# Swapping residues in a nanobody against ribosomal protein uL24

The target was bacterial large ribosomal subunit protein uL24: MHVKKGDKVKVISGKDKGKSGVITHAFPKDNKVVIDGVAMAKRHLKGSAGKVGRIVERPRPIDASNVQKIEK

The starting binder was a nanobody: QVQLVESGGGLVQSGDSLRLSCTASGRTISDFAMGWYRQAPGKRRELVADIWISGTAYYADSVKGRFTISRDNTKDTVYLQMNSLKPEDTAVYYCNAEYVPTGENYWGKGTQVTVSS

Co-folded model of the target and the binder:
């Protein structure tokens, strides 16, 4: 994988194209990264049946091919 | 393959504290969102606390201020500190691990917590 945790990157494709940030977590086995503030998605935390537990916004892992390292 | 083993359950009195541990084997937990769930007899399993890969925690309203979730990725262990226990906290407590890239879930077998008045 061409990027790692701590790299500053920009998103070069997909719905978050043009956004940038620092990689907070890398998943080399899956070729995915999490970038703070990028690809924020609502995640439904499991709750009791018949009731929603909690909806939180968390950065969704995105494919590393969609990001480019920002050097300098 | 991830195996989760809970420990620290037991029988305690109202007002007591317990600390639950969940140790993962097979894989490091650094890639997982970790959580504690509980199921009382005749009730459905409910979320107690969740901790993201960043360490950010969420708590069910019924346990806020009394329970604290934490993780130690170097030991592949997640903890639930339970203070000021009440009889209504009586349940089997389950550890959950969600592999963030895929959403795959793993569950422990649970540890019994019983709080008598």
């Amino acid at each position: 994988m061409h990027v790692k945790k701590g790299d500053k990157v920009k998103v070069i494709s997909g719905k978050d194209k043009g956004k940038s940030g620092v990689i907070t977590h890398a998943f080399p086995k899956d070729n995915k990264v999490v970038i703070d503030g990028v690809a924020m998605a609502k995640r439904h935390l499991k709750g009791s049946a018949g009731k929603v537990g909690r909806i939180v916004e968390r950065p969704r892992p995105i494919d590393a091919s969609n990001v480019q390292k920002i050097e300098k | 393959q991830v195996q989760l083993v809970e420990s620290g359950g037991g029988l305690v009195q109202s007002g007591d504290s317990l600390r639950l541990s969940c140790t993962a084997s097979g894989r490091t937990i650094s890639d997982f969102a970790m959580g504690w769930y509980r199921q009382a007899p005749g009730k459905r399993r409910e979320l107690v606390a969740d901790i993201w890969i960043s360490g950010t925690a969420y708590y069910a309203d019924s346990v806020k201020g009394r329970f604290t979730i934490s993780r130690d990725n170097t030991k592949d262990t997640v903890y639930l500190q339970m203070n000021s226990l009440k009889p209504e906290d009586t349940a089997v407590y389950y550890c959950n691990a969600e592999y963030v890239p895929t959403g795959e879930n793993y569950w422990g077998k649970g540890t019994q917590v019983t709080v008598s008045s």

Residues are numbered sequentially along each chain, not by an antibody scheme. Every structure and binding effect described here was computed, not measured.

The site lay mostly on the target's strands. In one patch, target H25, F27, D30, K32 and P61 met the binder's CDR loops. In another, the target's hydrophobic L45 and basic R43, R54 and R58 faced CDR2, the framework and binder E98.

## D31E, V100M and P101Y

Binder D31 in CDR1 and V100 and P101 in CDR3 all rested against target F27. Replacing them with glutamate, methionine and tyrosine was predicted to be very damaging. The design could not be placed reliably, perhaps because three larger side chains crowded one patch.

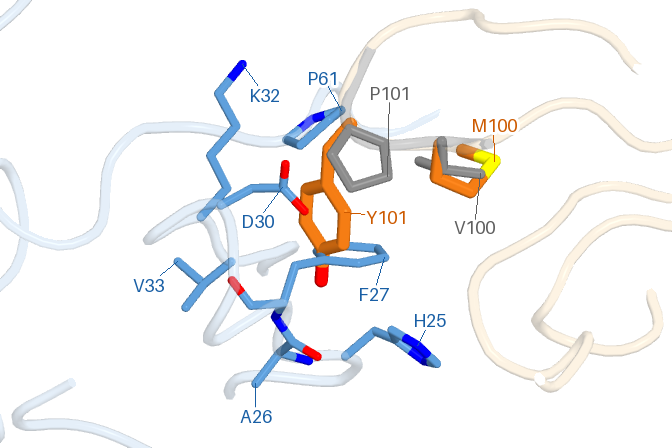
P101Y and V100M overlaid on the earlier pose near target F27, D30 and P61, with old side chains gray, new ones orange and target residues blue. Dashes in these pictures mark polar contacts in a single prediction; the text follows the consensus of the predictions, so the two can differ.

## R27I, Y58F and Y99W

Binder R27 in CDR1 had no lasting contact, Y58 in CDR2 touched target L45 and R54, and Y99 in CDR3 hydrogen-bonded to target D30. The swaps left this design inferior to the start by the score. Its pose was uncertain, though losing the Y99 hydroxyl may have cost the bond to D30.

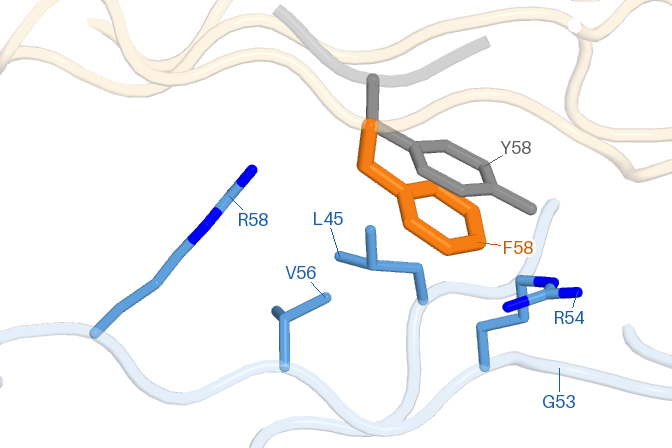
Y58F beside target L45, R54 and V56.

## E98Q and Y99P

These CDR3 swaps replaced E98, which formed a salt bridge with target R43, and Y99, the partner of target D30. The pair was predicted to be severely damaging, and no dependable pose emerged. Glutamine lacks the charge and proline restricts the backbone, so either could have been responsible.

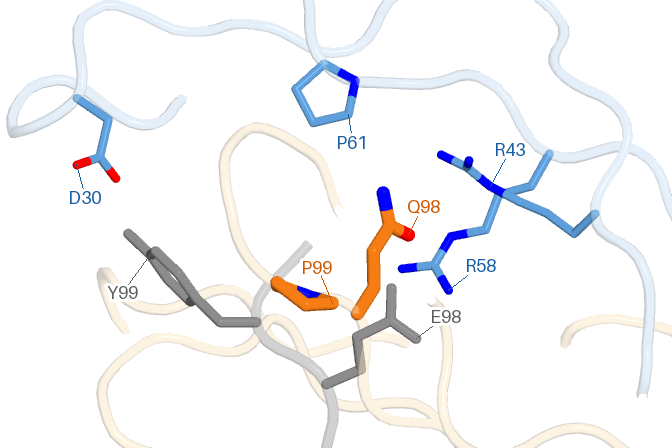
E98Q and Y99P with target D30 and R43.

## D31Y, Y99H and P101R

Binder D31 touched target F27, Y99 touched target D30, and P101 touched both. With tyrosine, histidine and arginine in their places, the design was inferior by the score. It had no trustworthy pose from which to read a cause.

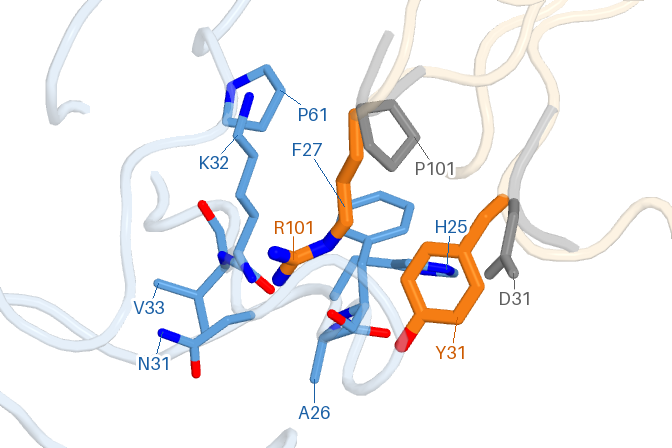
D31Y and P101R overlaid on the earlier pose near target F27, K32 and P61.

## Y58L and V100I

Binder Y58 lay against target L45 and R54, and V100 against target F27 and P61. Swapping in leucine and isoleucine was predicted to be advantageous, and both were carried forward in the best design so far.

L58 now touched target V56, while I100 kept valine's partners. Target R43 exchanged its salt bridge to binder E98 for one to D50 and a hydrogen bond to Y37. Binder Y59 gained a backbone hydrogen bond to target R54, and binder L47 left target L45. The smaller leucine may have let this face settle differently, but neither swap was tested alone.

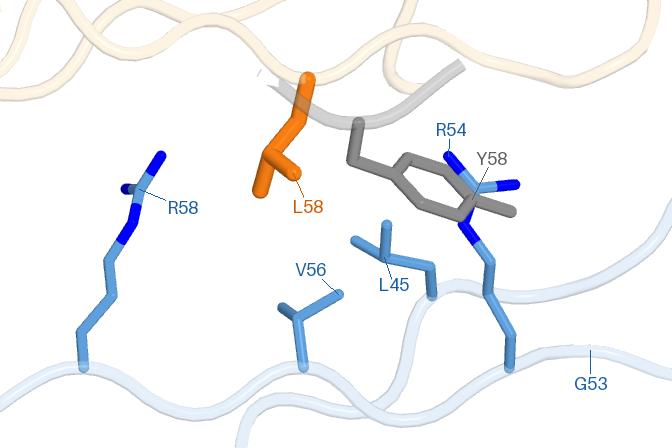
Y58L among target L45, R54 and V56.

## D31F and N105T

Binder D31 leaned on target F27, whereas N105 in CDR3 had no stable partner. Changing both gave a design inferior by the score to the best so far. F31 still touched F27 and T105 remained free, so the contacts did not explain the decline.

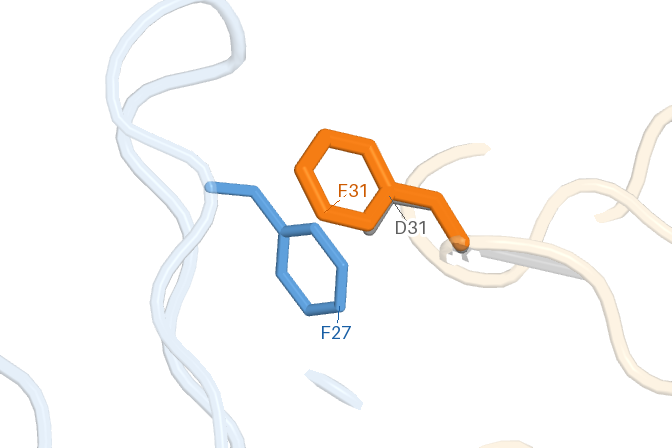
D31F next to target F27.

## Y99A, I100V and P101V

This CDR3 stretch covered target F27, D30 and P61, with a backbone hydrogen bond from P101 to target K32. The three swaps were predicted to be highly damaging. A99 lost target D30, and V101 touched K32 without the backbone bond. The pose shifted, returning target R43 from binder Y37 and D50 to E98. The lost hydrogen bonds may have contributed.

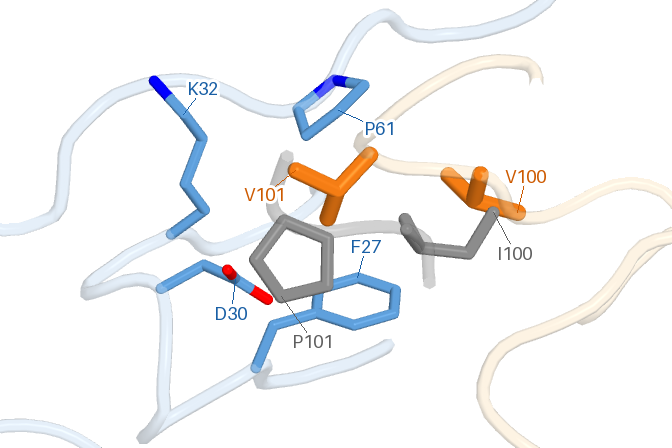
P101V and I100V against target F27, D30, K32 and P61.

## I53T and G103L

Binder I53 in CDR2 sat against target H25, and G103 in CDR3 made no persistent contact. With threonine and leucine there, the design was far inferior by the score. No reliable pose was found, leaving the reason open.

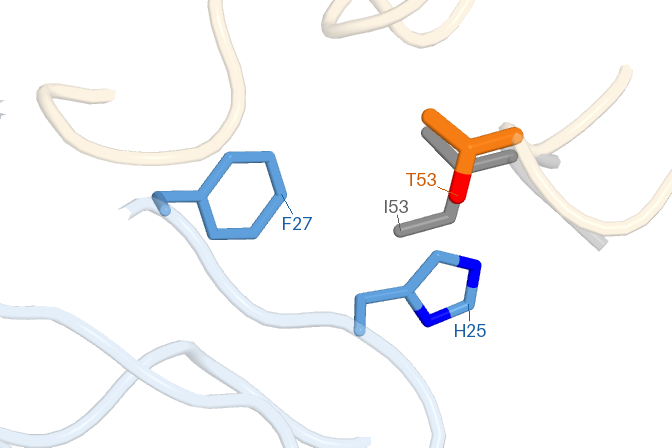
I53T near target H25 and F27.

## S54A and P101S

Binder S54 in CDR2 only grazed target H25, while P101 met target F27, D30 and K32. These swaps were predicted to be damaging. A54 lost its faint contact, but S101 kept proline's contacts and added a hydrogen bond to D30, and binder Y99 reached F27. Serine's greater flexibility or polarity may have outweighed those gains.

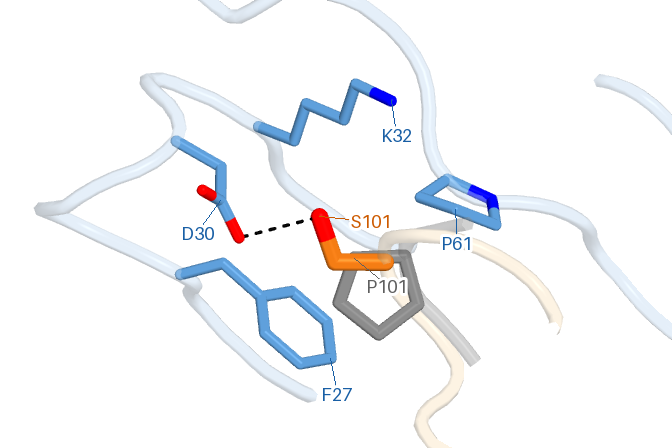
P101S with target F27, D30 and K32.

## L58Q, Y59N and P101K

Polar residues replaced binder L58, which touched target V56, Y59, which bonded to target R54, and P101, which lay on target F27 and D30. By the score, the result was much inferior. The pose was unresolved, but a lost hydrophobic contact or a lysine near target K32 could have been costly.

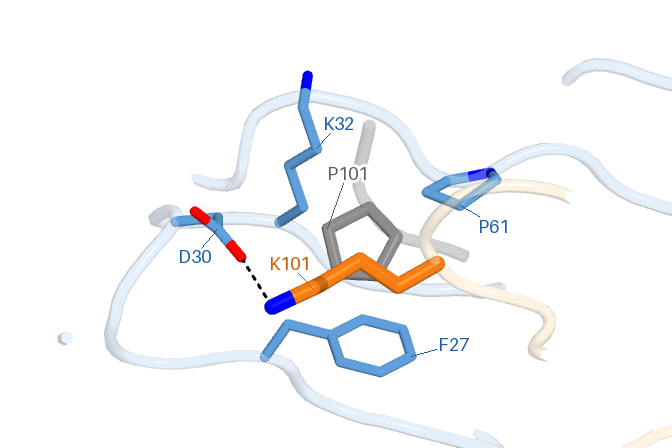
P101K near target F27, D30 and K32.

## D50W and I53P

In CDR2, D50 formed salt bridges with target R43 and R58, and I53 contacted target H25. Introducing tryptophan and proline was predicted to be strongly damaging. The binder found no convincing placement, plausibly because the arginines lost their acidic partner or proline distorted the loop.

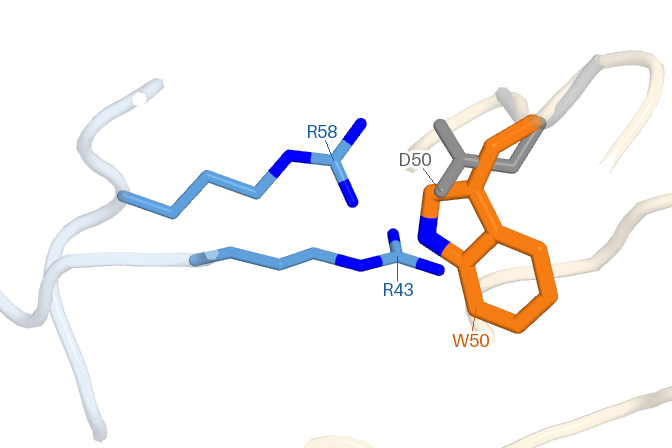
D50W overlaid on the earlier pose beside target R43 and R58.

## W52R, Y59Q and P101N

Binder W52 in CDR2 rested on target R58, while Y59 and P101 made backbone hydrogen bonds to target R54 and K32, respectively. This design was greatly inferior by the score and lacked a credible pose. Tryptophan can stack against arginine, whereas a second arginine may have been repelled.

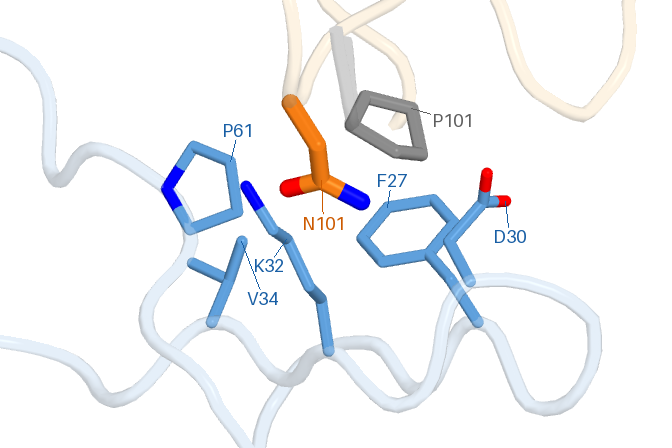
P101N overlaid on the earlier pose near target F27, D30 and K32.

## L58I, Y59Q and I100K

Binder L58 and Y59 met target V56 and R54, and I100 lay against target F27 and P61. The combined swaps were predicted to be very damaging. No firm pose resulted; a charged lysine on a nonpolar patch was one possible cause.

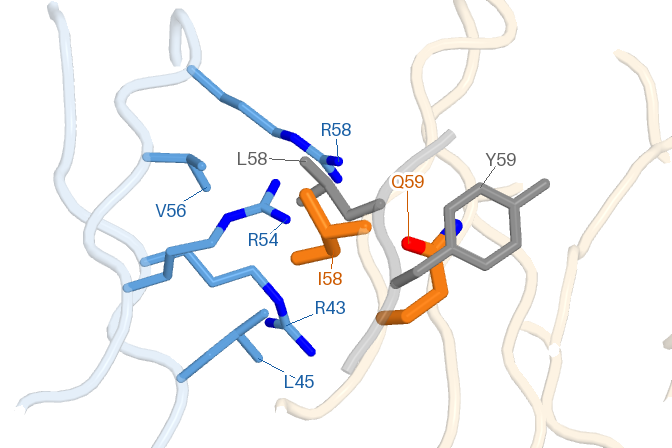
L58I and Y59Q beside target L45, R54 and V56.

## D31M and Y59F

Methionine replaced binder D31 beside target F27, and phenylalanine replaced Y59, whose backbone bonded to target R54. The design proved far inferior by the score. Both contacts survived and binder L47 regained target L45, so the interface offered no clear explanation.

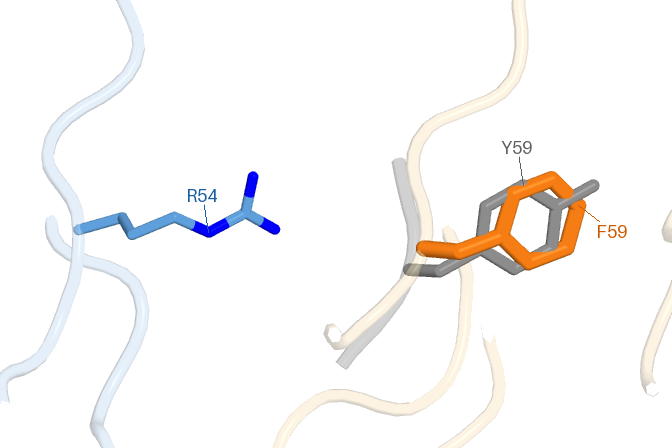
Y59F with target R54.

## I53T, P101L and G103L

Binder I53 touched target H25, P101 met target F27, D30 and K32, and G103 had no regular partner. Swapping all three was predicted to be highly advantageous, and this became the best design so far.

The pose shifted, and T53 hydrogen-bonded to target H25. L101 nestled against target F27, D30, K32 and P61 and made a backbone hydrogen bond to target R60, which L103 also touched. Binder L47 and D50 gained contact with target L45, and L47 also reached target R54. Binder Y37 and D50 lost target R43, and Y99 lost its bond to target D30.

I53T and G103L had fared badly without P101L, so that swap made the difference in this combination. Leucine may have filled the patch in a way that brought the other two into useful positions.

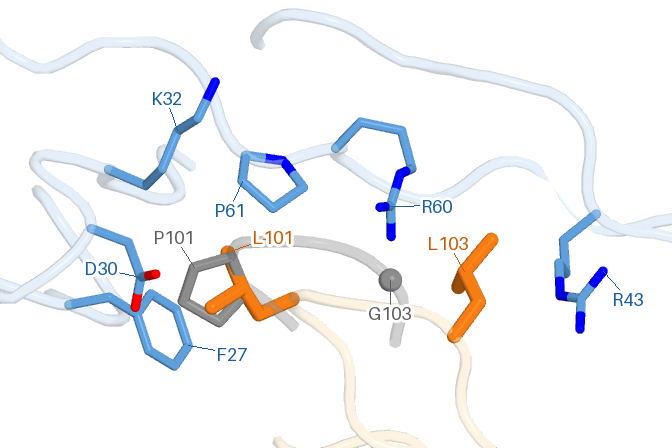
P101L and G103L among target F27, K32, R60 and P61.

## W52F, Y99N and I100V

In the shifted pose, binder W52 touched target R58 and P59, Y99 touched target F27, and I100 met target H25, F27 and R60. Shrinking all three was predicted to be severely damaging. The pose became uncertain, possibly because too much packing surface was removed.

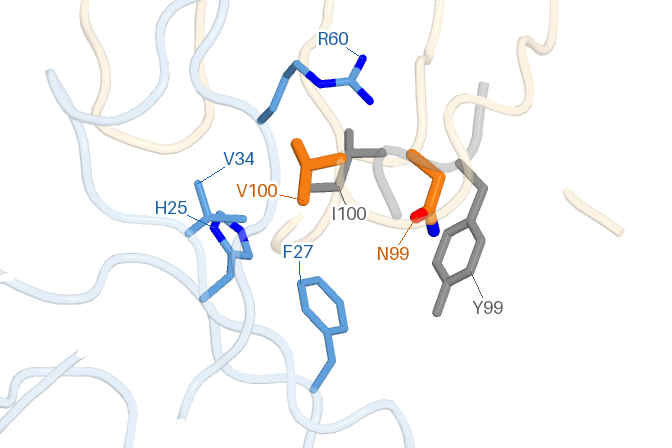
I100V and Y99N near target H25, F27 and R60.

## L58F and L101I

Binder L58 now lay against target L45, R54 and V56, and L101 occupied the patch around target F27 and P61. With phenylalanine and isoleucine, the design was much inferior by the score and could not be positioned with confidence. A bulkier ring at 58 or branching nearer the backbone at 101 may have spoiled the fit.

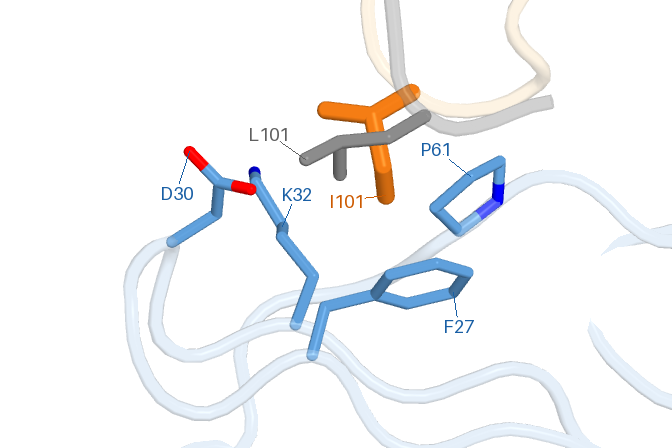
L101I with target F27, D30, K32 and P61.

## What the target wanted

The best design overall was: QVQLVESGGGLVQSGDSLRLSCTASGRTISDFAMGWYRQAPGKRRELVADIWTSGTALYADSVKGRFTISRDNTKDTVYLQMNSLKPEDTAVYYCNAEYILTLENYWGKGTQVTVSS

It carried I53T, Y58L, V100I, P101L and G103L, had a confidently modelled interface, and was far superior to the start by the score.

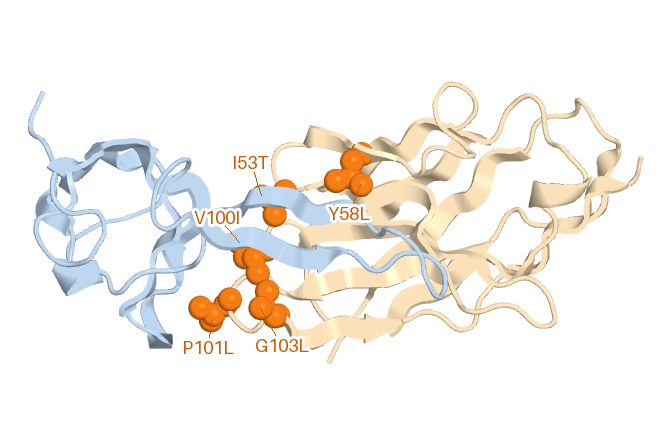
The final complex, with the target pale blue, the binder pale orange and the swapped side chains as orange spheres.

The predictions favored a hydrophobic CDR3, with Y99, I100 and L101 around target F27 and L103 against target R60. Leucine at 101 had the clearest support, though only alongside L103 and T53, the small polar partner of target H25.

On the basic patch, they favored binder leucines at 47 and 58 over target L45, tryptophan at 52 against target R58 and P59, and acidic D50, D61 and E98 paired with target R58, R54 and R43, respectively.

They disfavored designs that placed positive charge at binder 52, 100 or 101, removed the acids at 50 or 98, put proline at 53 or 99, or replaced D31 or Y59. Those swaps always came with others, so the cautions apply most firmly to the combinations tried.